# Designing a minibinder against a Thermotogales histidine kinase

The target is a histidine kinase from Thermotogales, possibly a single domain of it, and the binder is a 76-residue minibinder.

Target sequence: MGLLTLADHVHDIAENAVKAGAKNVKLIINETEDFFLFSVEDDGPGIKNVEDVFDPFYTTRSKKIRKVGLGLPFLKQATEATGGFVKIESEIGKGTKVTAKFFKKHIDCQPVGDLASVFFSLLMNQNVNFKIIRCRNDDCYSIESDIIKKYLGNIDSSSKLKILKDIINEMEKNLEEE

Starting binder sequence: MKYNPRTIRRLKKRAKSLVRLLNSYGIDADLTFELPPDTTEEEVAAYRQELEDAILGIAPSGNFKLHFNIKTPEEQ

Folding the sequences together gives this model.
Amino acid sequence: MGLLTLADHVHDIAENAVKAGAKNVKLIINETEDFFLFSVEDDGPGIKNVEDVFDPFYTTRSKKIRKVGLGLPFLKQATEATGGFVKIESEIGKGTKVTAKFFKKHIDCQPVGDLASVFFSLLMNQNVNFKIIRCRNDDCYSIESDIIKKYLGNIDSSSKLKILKDIINEMEKNLEEE
Amino acid sequence: MKYNPRTIRRLKKRAKSLVRLLNSYGIDADLTFELPPDTTEEEVAAYRQELEDAILGIAPSGNFKLHFNIKTPEEQ
């Protein structure tokens, strides 16, 4: 049961791009007191039958239901419970963009969760360039895998793991809090 | 100058805290700031100057790079 927070949904959707074979993933999170909006855009192979990805039967055909990140149907349910939406745009050979919006003031909205831990996990991927843009109340920062790799090299030691965690935590700490 | 005082205060706080953190690890700061779509190039120049001055105040001989991106509508 790994989809209890909005951060869990972000992580699941970003991992779908990695599993699909993308080399570049752009994650944008726009958060205000009223809504949580995120998009994941990748340069992977695209999806042939976009309408099928919200069908639980389609997303489980080649994978075990409980073990596989079957997040698009759950994301759709979770967003719509708040009056929000999920949108998917895809073209074979060019990539996929998933956009999701939650209205945070709705009683059924899940908690935001731990975005810093999600970013840390995504940025640890050595084969995919993640660019993350994180905004709160018009205050934004960005982190990019290629920049981290330029200055730290591959994250292959406990000291480098600590530096990355400290950078992410400092960036989150510097966002304007409510 | 045509810039939001609250915005420049937040950018300075972020820049200084990140420079201090990175320098404590011996890393030169290479920072990117994401700005609202309606930000003008004149405002960017003013933000750059203010941030460079603030960083030099805490790291007078430090090497750093500052990049500014004006967000586009598709990034909302």

The site spans a helical surface of the target, including Y151, I163, D166, I167, E170 and N174, and nearby strands carrying K26, I28, I133 and D139 to S142. The binder's first helix runs along the helical surface, while its first strand and C-terminal loop reach the target's strands.

All structures and binding effects here are computational predictions, with no experimental measurements behind them. Each design is compared with the parent sequence, meaning the best so far. Substitutions are always in the binder.

## 1. L21K+I27V

With L21K+I27V, predicted binding is much weaker. Helix residue L21 lies against target D166, I167 and E170, whereas lysine keeps only I167. In the following loop, valine trades I27's contacts with target Y151 and I163 for L152. Binder R14 also loses its salt bridge to target D139. Poorer hydrophobic packing is a likely cause, though neither substitution is isolated.

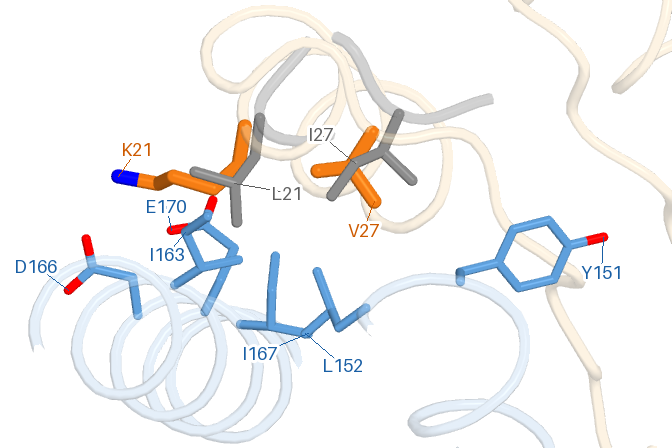
L21K+I27V, with old side chains in gray, new ones in orange, and target Y151, L152, I163, D166, I167 and E170 in blue. In every panel, a dashed line is a polar contact in that particular model; only those that persist from model to model count as bonds in the text.

## 2. D28E+E75D

D28E+E75D leaves predicted binding essentially unchanged. The longer loop residue E28 gains a hydrogen bond to target Y151. Near the C-terminus, the shorter D75 gives up a salt bridge to target K26 and packing against target I28 and I133. The effects may cancel, and the parent sequence stays.

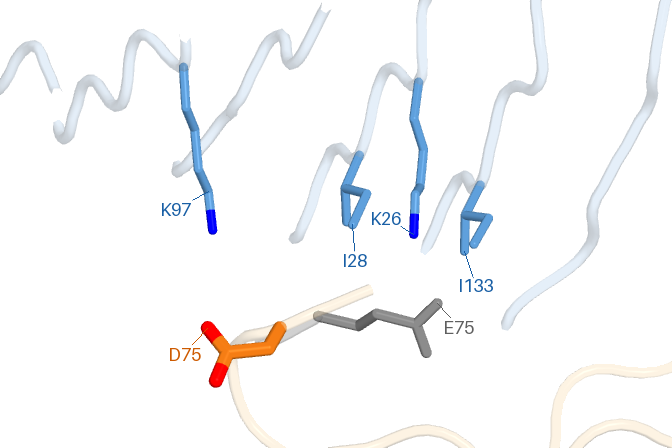
E75D beside target K26, I28 and I133.

## 3. I27L

I27L is predicted to bind better and becomes the parent sequence. Leucine meets the same target residues as isoleucine, Y151 and I163, so the contacts offer no clear explanation. Its different branching may fit them better, and a like-charge encounter between binder K65 and target K150 also disappears.

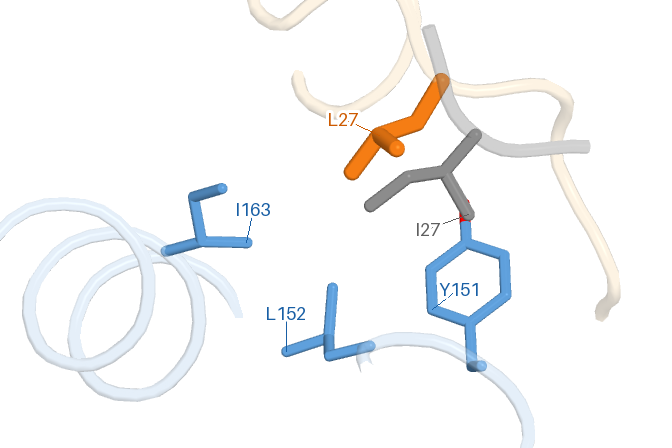
I27L beside target Y151, L152 and I163.

## 4. K13R

The predicted effect of K13R is neutral. Arginine keeps this helix position's salt bridge to target E177 and adds a hydrogen bond to that residue's backbone. Either positive side chain seems to serve, and K13 is retained.

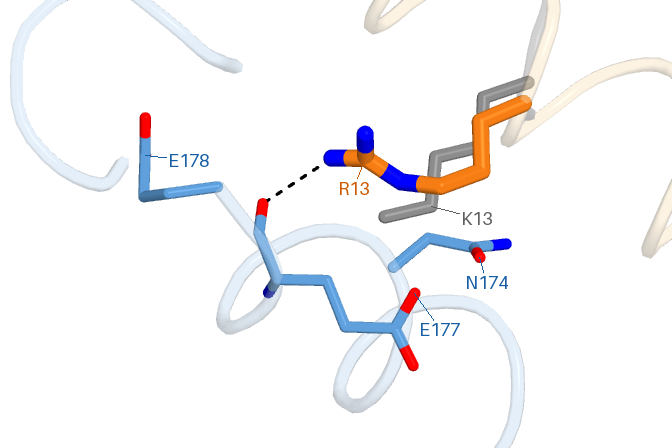
K13R near target N174, E177 and E178.

## 5. R10F+Q76R

R10F+Q76R gives a large predicted loss. In the helix, R10 forms a salt bridge with target D139 and touches E178, while phenylalanine only rests against D139. At the C-terminus, R76 loses Q76's backbone hydrogen bond with target N30. Two polar links thus disappear with little in return, which may explain the result.

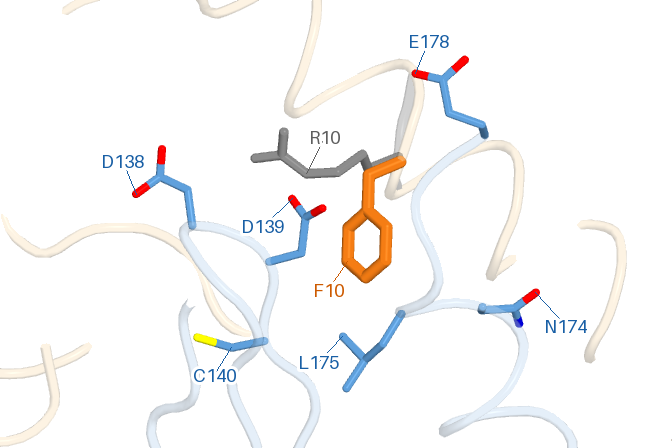
R10F near target D139, C140, N174, L175 and E178.

## 6. Y25K+E34N

Y25K+E34N is predicted to bind far worse. Helix residue Y25 hydrogen-bonds to target K162 and D166 and covers I163. Lysine still meets I163 and forms a salt bridge with D166, but loses K162. On the first strand, N34 only grazes target S142, whereas E34 hydrogen-bonds to it and lies against Y141. Either substitution could be responsible.

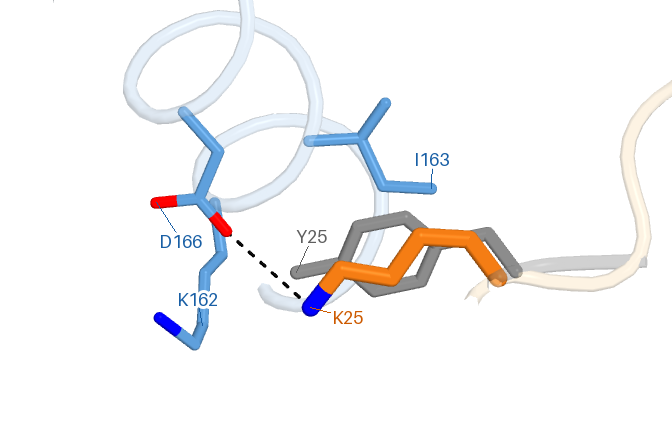
Y25K beside target K162, I163 and D166.

## 7. R6E+E34R

For R6E+E34R, the predicted effect is strongly negative. Helix position 6 has no lasting target contact in either form. R34 lies against target I133 and C140, abandoning Y141 and the hydrogen bond to S142, and binder E75 loses its salt bridge to target K26. This points to position 34, although a longer-range charge effect from R6E remains possible.

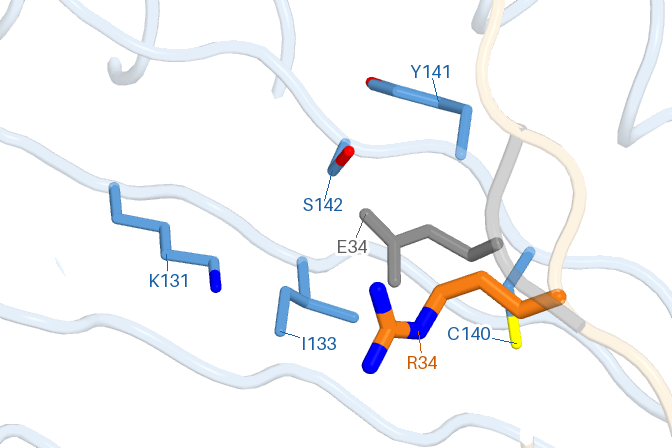
E34R near target I133, C140, Y141 and S142.

## 8. K13V+R14K

Predicted binding is much weaker with K13V+R14K. Valine cannot keep K13's salt bridge to target E177. K14 still pairs with target D139 but lacks arginine's hydrogen bond to the C140 backbone. The binder also shifts, separating its L18, D30 and E34 from partners on the target, so these two helix substitutions appear to disturb the wider interface.

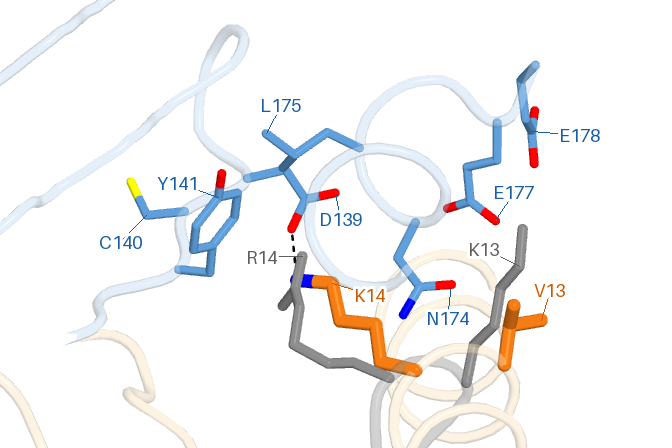
K13V+R14K near target D139, C140, N174 and E177.

## 9. D28P

D28P brings a predicted loss. The loop's backbone hydrogen bond with target Y151 survives, so the contacts do not account for it. Proline may restrict the loop unfavorably.

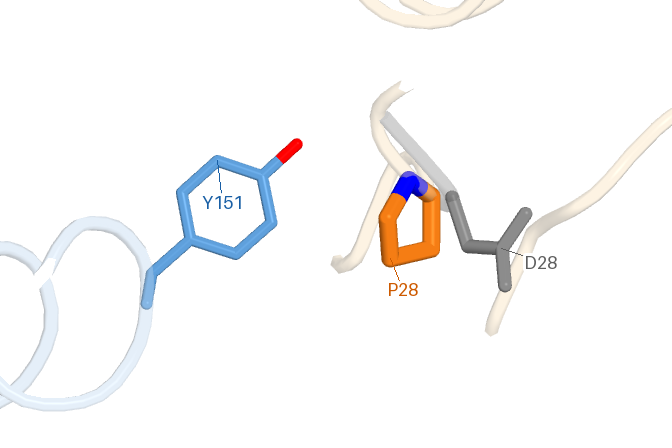
D28P beside target Y151.

## 10. S17N

S17N is predicted to bind worse. Both side chains hydrogen-bond to target E170 and N174, leaving no obvious cause in the contacts. The smaller serine may fit more easily where the two helices meet.

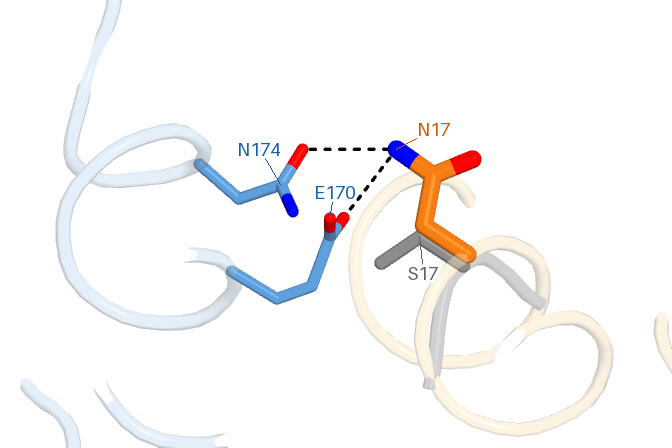
S17N facing target E170 and N174.

## 11. R14H+K71L

R14H+K71L yields a predicted gain, and both substitutions enter the parent sequence. Histidine gives up R14's links to target D139 and C140, instead lying against N174 and hydrogen-bonding to its backbone. In the C-terminal loop, L71 keeps K71's contact with target C140 and adds I133, a nonpolar patch that should suit leucine. Their separate contributions are unknown.

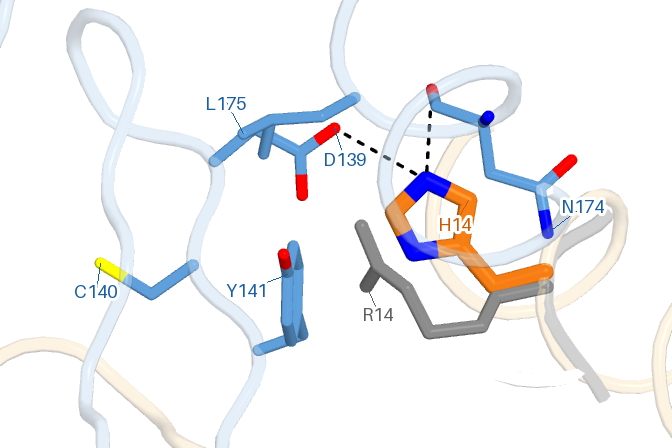
R14H near target D139, C140, Y141 and N174.

## 12. R9S+L22K

The predicted effect of R9S+L22K is strongly negative. Helix residue R9 only brushes target E178, so serine removes little contact. L22 sits against target Y151 and I167, while lysine makes no stable contact, and binder L27 slips away from target Y151 and I163. Putting a charge into this hydrophobic cluster is the likelier cause.

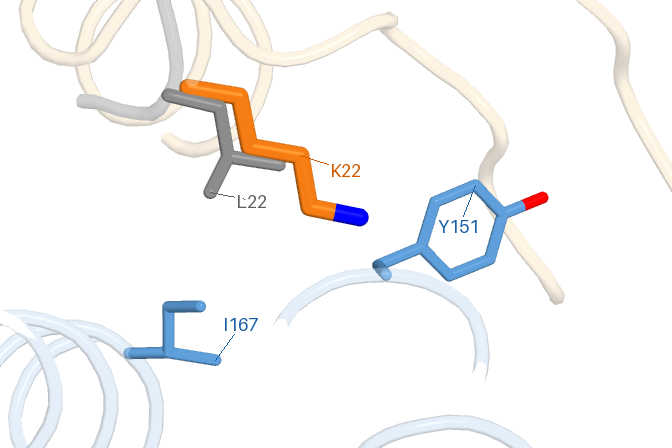
L22K near target Y151 and I167.

## 13. A29V+E34S

A29V+E34S is predicted to bind much worse. Loop position 29 hardly reaches target Y151 in either form. Serine loses all of E34's contacts with target C140, Y141 and S142, and binder L71 leaves target I133. Serine is probably too short to bridge to this strand, though A29V may contribute.

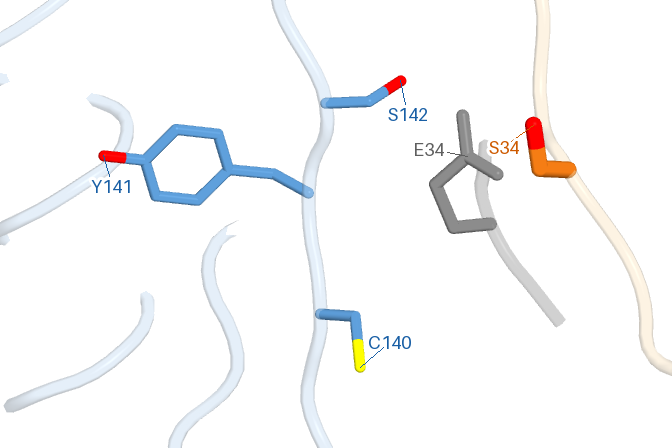
E34S opposite target C140, Y141 and S142.

## 14. E34N

E34N alone causes a large predicted loss. Asparagine holds none of glutamate's contacts with target C140, Y141 and S142. Farther away, binder R10 loses its salt bridge to target D139, and binder L71 leaves target I133. This design isolates position 34 and suggests that glutamate's reach and hydrogen-bonding carboxylate help seat the binder.

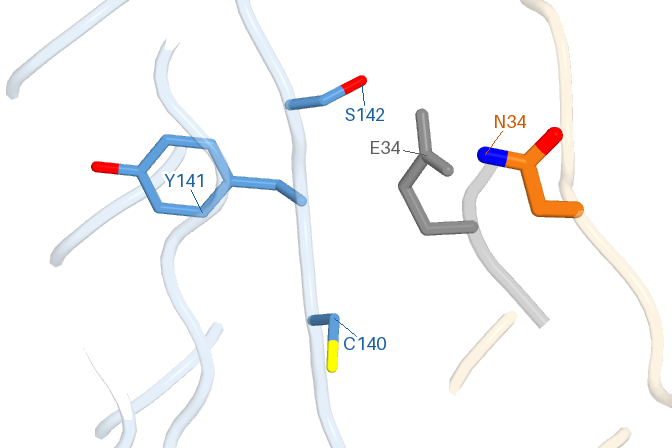
E34N opposite target C140, Y141 and S142.

## 15. D30F

With D30F, predicted binding is weaker. On the first strand, phenylalanine keeps aspartate's contact with target Y151 and adds I147. The extra contact does not explain the loss, but a bulky nonpolar ring may suit this position less than a small charged group.

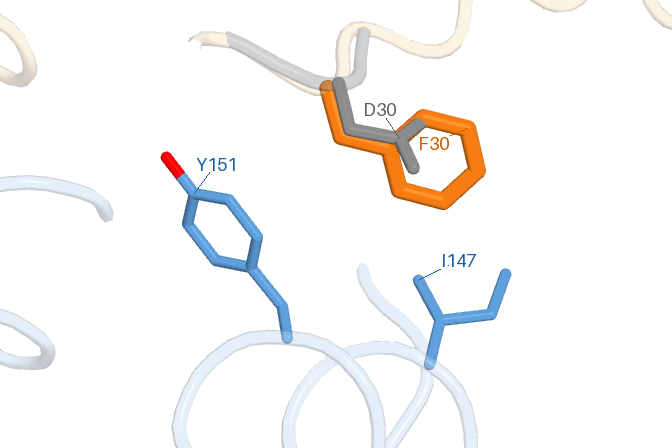
D30F beside target I147 and Y151.

## 16. R10F+Q76R

On the current parent sequence, R10F+Q76R is predicted to bind better, and both substitutions are kept. F10 gives up the salt bridge to target D139 but now nestles among D139, C140, N174 and L175. R76 again loses the backbone hydrogen bond with target N30. Binder K13 gains hydrogen bonds to the backbone of target N174 and E176, while binder H14 loses its bond to the N174 backbone.

The same pair gives a large predicted loss in design 5, where the parent sequence lacks R14H+K71L. Replacing the long R14 may leave room for the ring near target C140, but this is an inference.

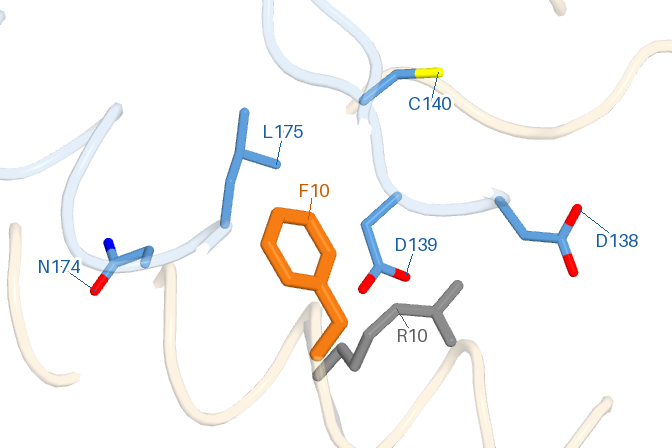
R10F among target D139, C140, N174 and L175.

## The best design

Design 16 is the best overall, carrying R10F+R14H+I27L+K71L+Q76R. It is predicted to bind far better than the starting binder, and its interface is modelled with confidence.

Final binder sequence: MKYNPRTIRFLKKHAKSLVRLLNSYGLDADLTFELPPDTTEEEVAAYRQELEDAILGIAPSGNFKLHFNILTPEER

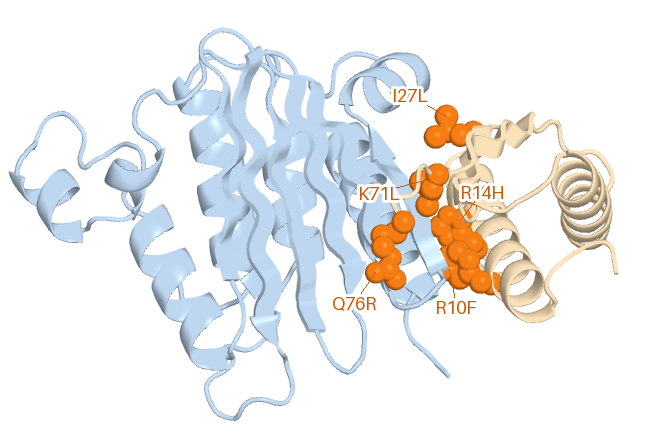
The final complex, with the target in pale blue, the binder in pale orange and side chains that differ from the start as orange spheres.

## What this target wants from a binder

The predictions favor a hydrophobic center in which binder L18, L21, L22, Y25 and L27 cover target Y151, I163, I167 and M171. Leucine is preferred to isoleucine at 27. Designs with lysine at 21, 22 or 25 all show large predicted losses, though each carries a second substitution.

Around that center, the predictions favor well-placed polar groups: a small serine at 17 for target E170 and N174, and above all glutamate at 34 for target C140 to S142. Every design replacing E34 is predicted to bind far worse. A positive side chain at 13 suits the target's acidic tail, and binder E75 pairs with target K26, although its importance is unresolved.

Near target I133, C140 and L175, the favored combination is binder F10, H14 and L71, with R10F+Q76R giving a predicted gain only once R14H+K71L is present. The predictions argue against asparagine at 17, proline at 28 and phenylalanine at 30, even though each preserves the existing contacts at its position.